The starting design was a 118-residue nanobody directed at MftB, the mycofactocin biosynthesis chaperone of an Acidimicrobiaceae bacterium. All structures and binding changes described here were computed, not measured.

Target: MIDLKLRYRLADGIAIRKESFGAISYNQLTRQLVVITGGDVIPLIQAMGGYESLSEVMDQVLAGHDHMEIISAMNDLESRGVICETTA

Starting nanobody: EVQLVESGGGLVQAGGSLRLSCAASGSTFDLVPSRWYRQAPGKQRELVASILLSGNTYYVDSVKGRFTISRDNAENTLYLQMNSLKPEDTAVYYCWDLRVGPNFRPYWGQGTQVTVSS

Backbone model:
């Protein structure tokens, strides 16, 4: 489960390719492929490494938009190894 | 380097309409969250409207129902349709765009003046 106070990054080996339906995440190390539907999470996961926490990047990327659907998408991506917490 | 250039501002009577445009210059540009902000004299810059990659939109209450944000991917252009303009809409309007490229940072336009006379 993601923690909004923590900093996150793309997991090692992950490459993201944008598609009309969303994106494809491919892990070059594990050979795993994850299909990402719903494109709004994509700018967030690509930008999150530049922020001190998920809450900061979500505020920047989503502004006044609803965050709940994106939080659910982020939890799914973590469970599938696309994103991970940045170690200090 | 990407530059954002706003146009379409001007002087208009209350109740009138304007359409602002924001063109991105430079190489091929991936659309990400894009926004319009405005700043009236002596006030802080405030969010007006935002559009996500999916097309989902957000508006501040003071413009809801009067302003429409839209994007043309083929033209790399962001628009703000402003209807039923009021004197309190008078401000410099700024285009804002978040790039997820090498520098994951927002870009600002230089602004376009909108003046609504009573």
């Amino acid at each position: 489960m993601i923690d909004l106070k923590l900093r996150y990054r793309l997991a090692d080996g992950i490459a993201i390719r944008k598609e009309s339906f969303g994106a494809i995440s491919y892990n070059q190390l594990t050979r795993q492929l994850v299909v990402i539907t719903g494109g709004d999470v994509i700018p967030l996961i690509q930008a999150m490494g530049g922020y001190e926490s998920l809450s900061e990047v979500m505020d920047q990327v989503l502004a006044g938009h609803d965050h709940m659907e994106i939080i659910s998408a982020m939890n799914d991506l973590e469970s599938r190894g696309v994103i991970c917490e940045t170690t200090a | 380097e990407v530059q954002l250039v706003e146009s379409g501002g001007g002087l208009v009577q209350a109740g009138g309409s304007l359409r602002l445009s924001c063109a991105a210059s430079g190489s091929t540009f991936d659309l990400v969250p894009s926004r319009w902000y405005r700043q009236a004299p002596g006030k802080q810059r405030e969010l007006v409207a935002s559009i996500l990659l999916s097309g989902n939109t957000y508006y501040v209450d003071s413009v809801k129902g009067r302003f429409t944000i839209s994007r043309d991917n083929a033209e790399n252009t962001l628009y703000l349709q402003m209807n039923s303009l009021k004197p309190e809409d008078t401000a410099v309007y700024y285009c804002w765009d978040l790039r997820v490229g090498p520098n994951f940072r927002p870009y600002w336009g230089q602004g376009t003046q909108v003046t609504v006379s009573s």

Numbering is sequential along each chain and follows no antibody scheme. The nanobody's CDR2 lay across target D40 and the loop carrying G64 and H65. From CDR1, P33 rested on target P43, and R35 hydrogen-bonded to the backbone of target Q60 and V61, near the end of a helix. CDR3 set L98, V100 and F104 against a largely nonpolar surface around target V61, P43 and A47.

Trial 1 made S54→N in CDR2, where the serine hydrogen-bonded to target D40 through both side chain and backbone. Versus the start, the variant was predicted to bind worse, and the start remained the working design. Asparagine kept only the backbone bond, suggesting that the short hydroxyl was better placed to meet the carboxylate.

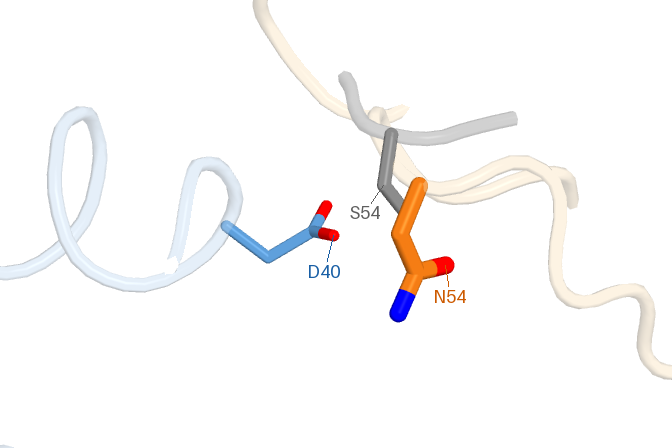
S54→N beside target D40, with the old side chain gray, the new one orange and target residues blue. Throughout, dashed lines are the polar contacts of just the one model drawn; some don't hold up in repeat predictions, and the text doesn't count them.

Trial 2 was L52→F, at a CDR2 leucine nestled among target D40, L62 and H65. Predicted affinity was greatly lowered, and the mutation was dropped. The variant could not be placed reliably on the target; perhaps the rigid ring was too bulky for that niche.

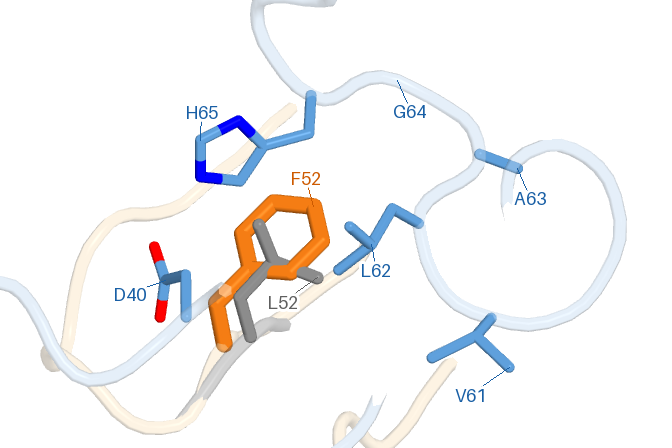
L52→F among target D40, L62, H65 and nearby residues.

Trial 3 combined V32→L + P106→D. V32 in CDR1 had no persistent contact, and P106 in CDR3 grazed target Q60. Carrying both, the binder was expected to attach less firmly, so neither was kept. Leucine reached target P43 and aspartate found no steady partner, which did not reveal where the cost lay.

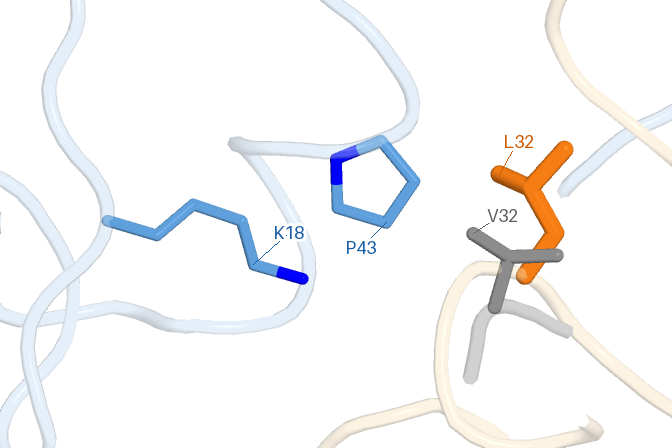
V32→L near target K18 and P43.

Trial 4 introduced P33→A + Y58→W, replacing the proline on target P43 and a CDR2 tyrosine lying against target G64 and H65. With these in place, predicted affinity rose, and this became the working design. Tryptophan covered the same loop, alanine brushed target V61, and binder V32 settled against V61 too. The broader ring or a more adaptable CDR1 could have been responsible.

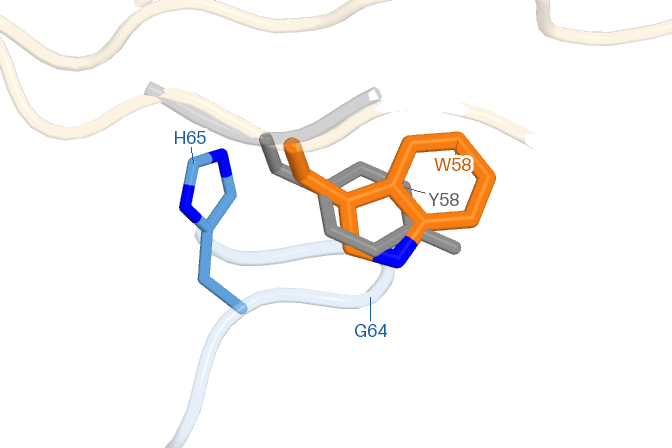
Y58→W against target G64 and H65.

Trial 5 paired L31→R + V100→G. L31 in CDR1 had no steady partner, and V100 by now only skimmed target P43 and Q46. The pair appeared to leave modelled affinity higher, and both were carried forward. Neither new residue held a contact, but binder F104 gained target L44, V57 and Q60. Glycine may have let CDR3 settle closer, though its effect was not separated from arginine's.

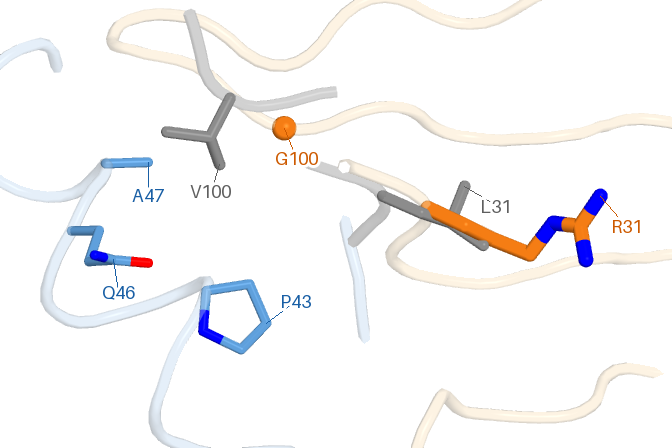
V100→G and L31→R, with target P43, Q46 and A47.

Trial 6 made R35→M + F104→I. R35 bonded to the backbone of target Q60 and V61, while F104 spread over target P43, L44, A47, Y51, V57, Q60 and V61. Against the working design, the variant was predicted to bind far worse and was discarded. No dependable pose emerged. Methionine cannot supply arginine's hydrogen bonds and isoleucine covers less surface than phenylalanine, so either might have mattered.

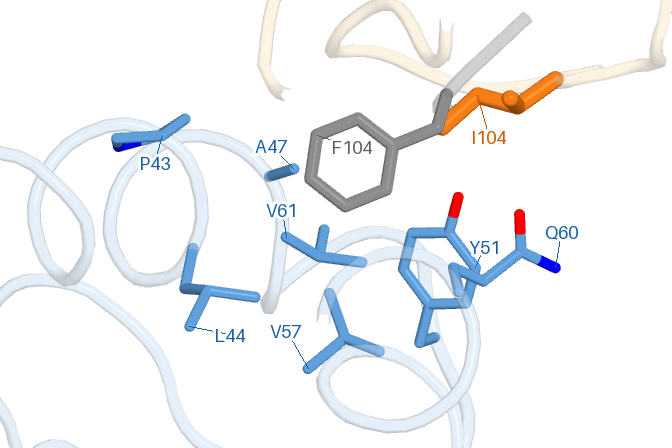
F104→I laid onto the earlier design's pose, amid target residues including A47, Y51 and V61.

Trial 7 was T57→K + P102→A. T57 in CDR2 lightly touched target H65, as P102 in CDR3 did target A47, G50 and Y51. Computed affinity was neither appreciably raised nor lowered, and the working design stood. Lysine still brushed H65 and alanine A47, as one might expect of peripheral positions.

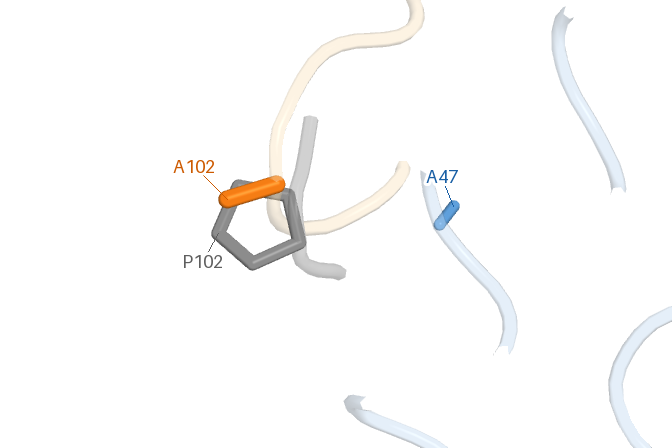
P102→A beside target A47.

Trial 8 took F104→I alone, removing the ring that stretched from target P43 to V61. The binder was expected to attach about as firmly as before, and phenylalanine stayed. Isoleucine retained just target A47 and Y51, so a smaller hydrophobic contact apparently sufficed. That pointed to R35→M as the likely main liability in trial 6.

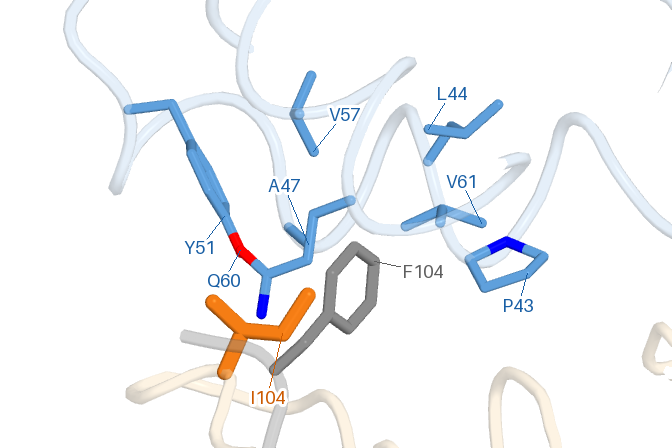
F104→I with target P43, L44, A47, Y51, V57, Q60 and V61.

Trial 9 combined G101→N + F104→S, changing that same ring and a CDR3 glycine that grazed target Q46 and A47. When these went in, predicted affinity fell steeply, and they were set aside. Asparagine held no contact and serine only skimmed target Y51. Losing the hydrophobic contact plausibly outweighed new polar links from binder D30 and N56 to target K18 and D40, although replacing glycine may also have strained the loop.

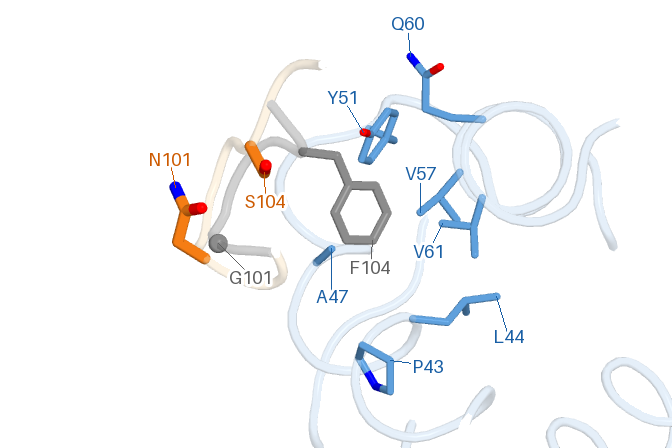
F104→S and G101→N by the target surface around A47, Y51 and V61.

Trial 10 introduced W58→E + N103→Q. W58 lay on target G64 and H65 and hydrogen-bonded to the G64 backbone; N103 in CDR3 brushed target G50 and Y51. The pair seemed to leave computed affinity about where it was and was not adopted. Glutamate kept the loop contact without the bond, while glutamine leaned on G50 and Y51 and bonded to the G50 backbone. A loss and a gain may have cancelled.

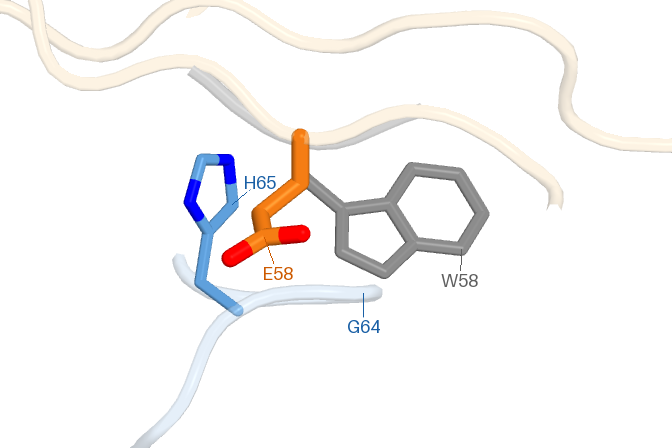
W58→E against target G64 and H65.

Trial 11 made V32→L alone, at a valine now seated on target P43 and V61. Compared with the working design, it was predicted to bind far worse, and valine stayed. Leucine kept only P43, binder L53 lost its backbone bond to target D40, and binder F104 left target P43 and L44. Despite polar gains elsewhere, the longer side chain probably disturbed how the loops sat.

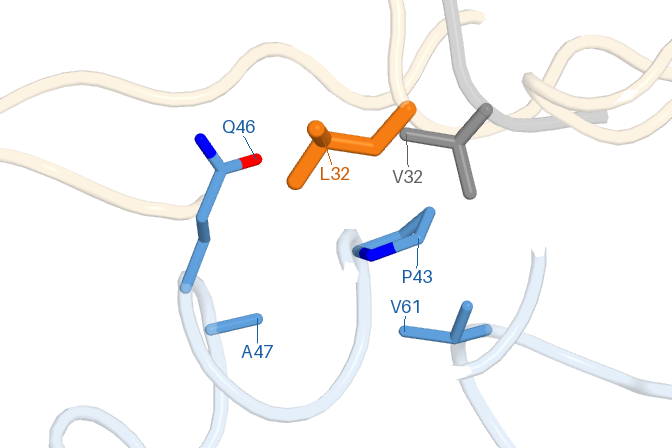
V32→L among target P43, Q46, A47 and V61.

Trial 12 was S50→V + N103→G. S50 in CDR2 sat against target H65 and hydrogen-bonded to it, while N103 grazed target G50 and Y51. Modelled affinity was sharply lowered, and neither was retained. There was no trustworthy pose to inspect. Losing the hydroxyl was a plausible cause, but a floppier CDR3 could have contributed.

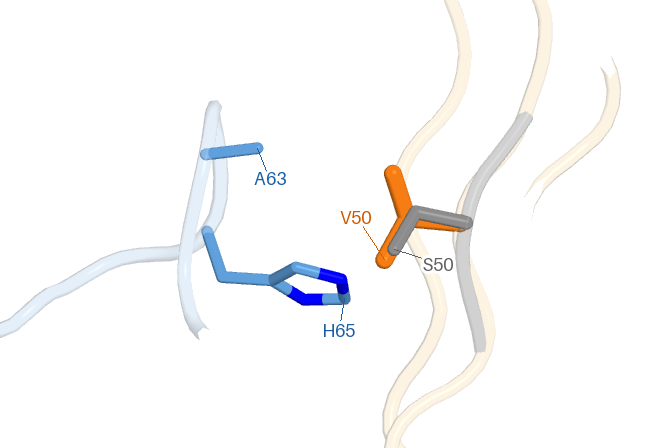
S50→V laid onto the earlier design's pose, beside target A63 and H65.

Trial 13 made N56→T, at a CDR2 asparagine in glancing contact with target D40, H65 and E69. Carrying threonine, the binder was expected to attach more firmly, and it became the working design. T56 still only brushed D40 and H65. Elsewhere, binder D30 gained a salt bridge to target K18, and binder F104 gave up target P43, L44 and V57. These contacts did not clearly explain the gain, since that bridge had also appeared in poorer variants.

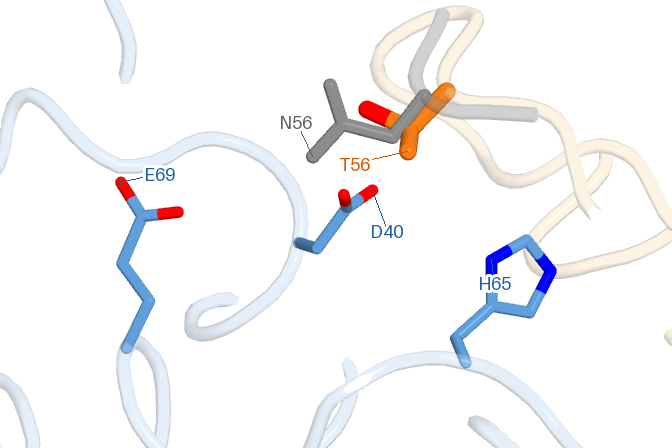
N56→T near target D40, H65 and E69.

Trial 14 paired W58→N + W96→N, replacing the tryptophan on target G64 and H65 and a CDR3 tryptophan that just reached target Q60. With both asparagines in, predicted affinity fell a long way, and the tryptophans stayed. The complex could not be modelled with confidence. Since position 58 had accepted glutamate in trial 10, W96 may have been supporting the binder's own structure, but neither mutation was tested alone.

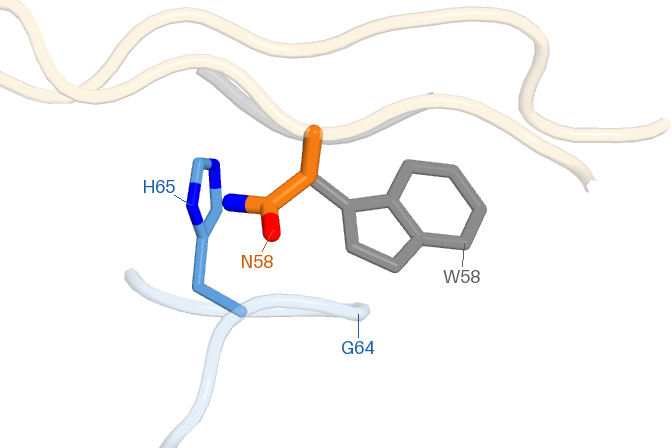
W58→N laid onto the earlier design's pose, with target G64 and H65.

Trial 15 combined I51→G + L98→R. I51 in CDR2 skimmed target H65, and L98 rested on target V61. The pair evidently left computed affinity much lower and was dropped. Neither new residue held a contact, and binder R35 lost its bond to the V61 backbone. Arginine probably suited that nonpolar spot poorly, while glycine may have loosened the base of CDR2.

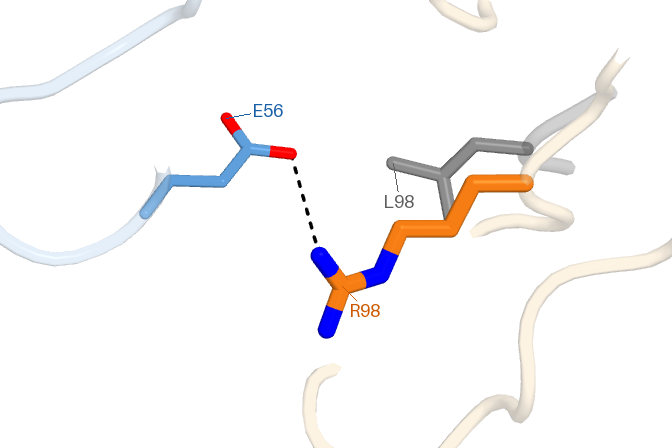
L98→R near target E56, with the old binder laid onto the new pose.

Trial 16 introduced R35→T + L53→Q. R35 held the backbone of target Q60 and V61; L53 in CDR2 lay on target P43 and bonded through its backbone to target D40. Versus the working design, the variant was predicted to bind far worse and was not kept. Threonine made no steady contact, and glutamine kept only P43. The lost hydrogen bonds were a likely cause, consistent with trial 6.

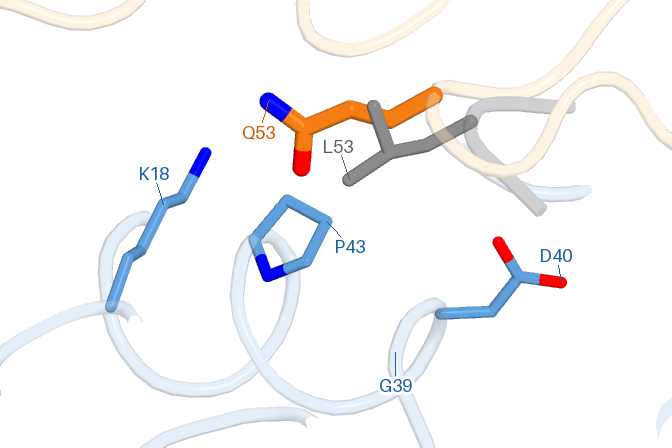
L53→Q with target K18, G39, D40 and P43.

Trial 17 was S54→R, at the serine whose hydroxyl and backbone both engaged target D40. Predicted affinity was greatly lowered, and serine stayed. Arginine kept the backbone bond, lay along target G39 and D40, and formed a salt bridge to target E69. As with asparagine, the side-chain bond to D40 was gone, and the added contacts apparently could not replace it.

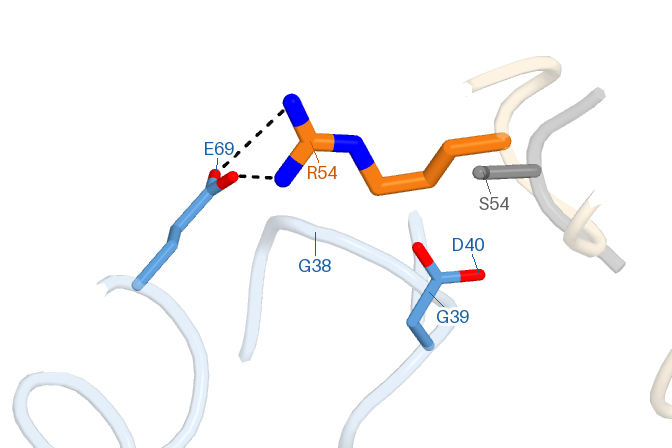
S54→R among target G38, G39, D40 and E69.

The best design came from trial 13 and carried L31→R + P33→A + N56→T + Y58→W + V100→G. It was predicted to bind far better than the start, with a confidently modelled interface.

Final nanobody: EVQLVESGGGLVQAGGSLRLSCAASGSTFDRVASRWYRQAPGKQRELVASILLSGTTWYVDSVKGRFTISRDNAENTLYLQMNSLKPEDTAVYYCWDLRGGPNFRPYWGQGTQVTVSS

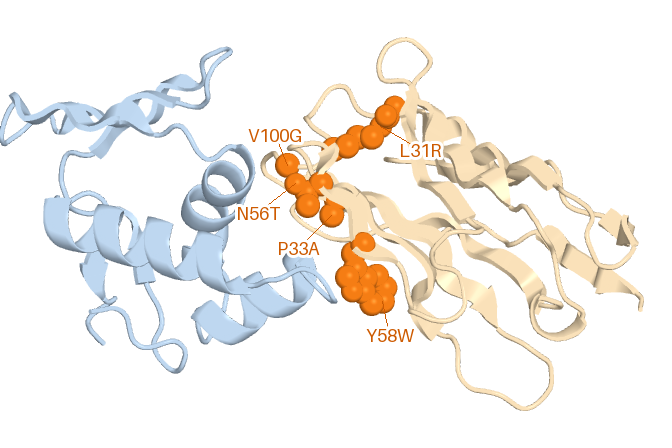
The final complex, with the target pale blue, the binder pale orange and side chains that differ from the start as orange spheres.

For this target, the predictions favored closely fitted hydrogen bonds: binder R35 to the backbone of target Q60 and V61, and the small hydroxyls of binder S50 and S54 to target H65 and D40. Around these they favored modest aliphatic side chains, with binder V32, L53 and L98 covering target P43 and V61, and binder L52 tucked among target D40, L62 and H65. Binder position 104 appeared to need a hydrophobic group against target A47 and Y51, either phenylalanine or isoleucine. Binder W58 covered target G64 and H65, though a ring there did not seem essential, and binder D30 paired with target K18.

The predicted gains came from mutations around this core that left its key side chains in place. The predictions argued against enlarging binder residues 32, 52 or 54 and, less directly because the mutations came in pairs, against replacing R35 or S50, putting charge at 98, or stripping hydrophobic bulk from 51, 96 or 104.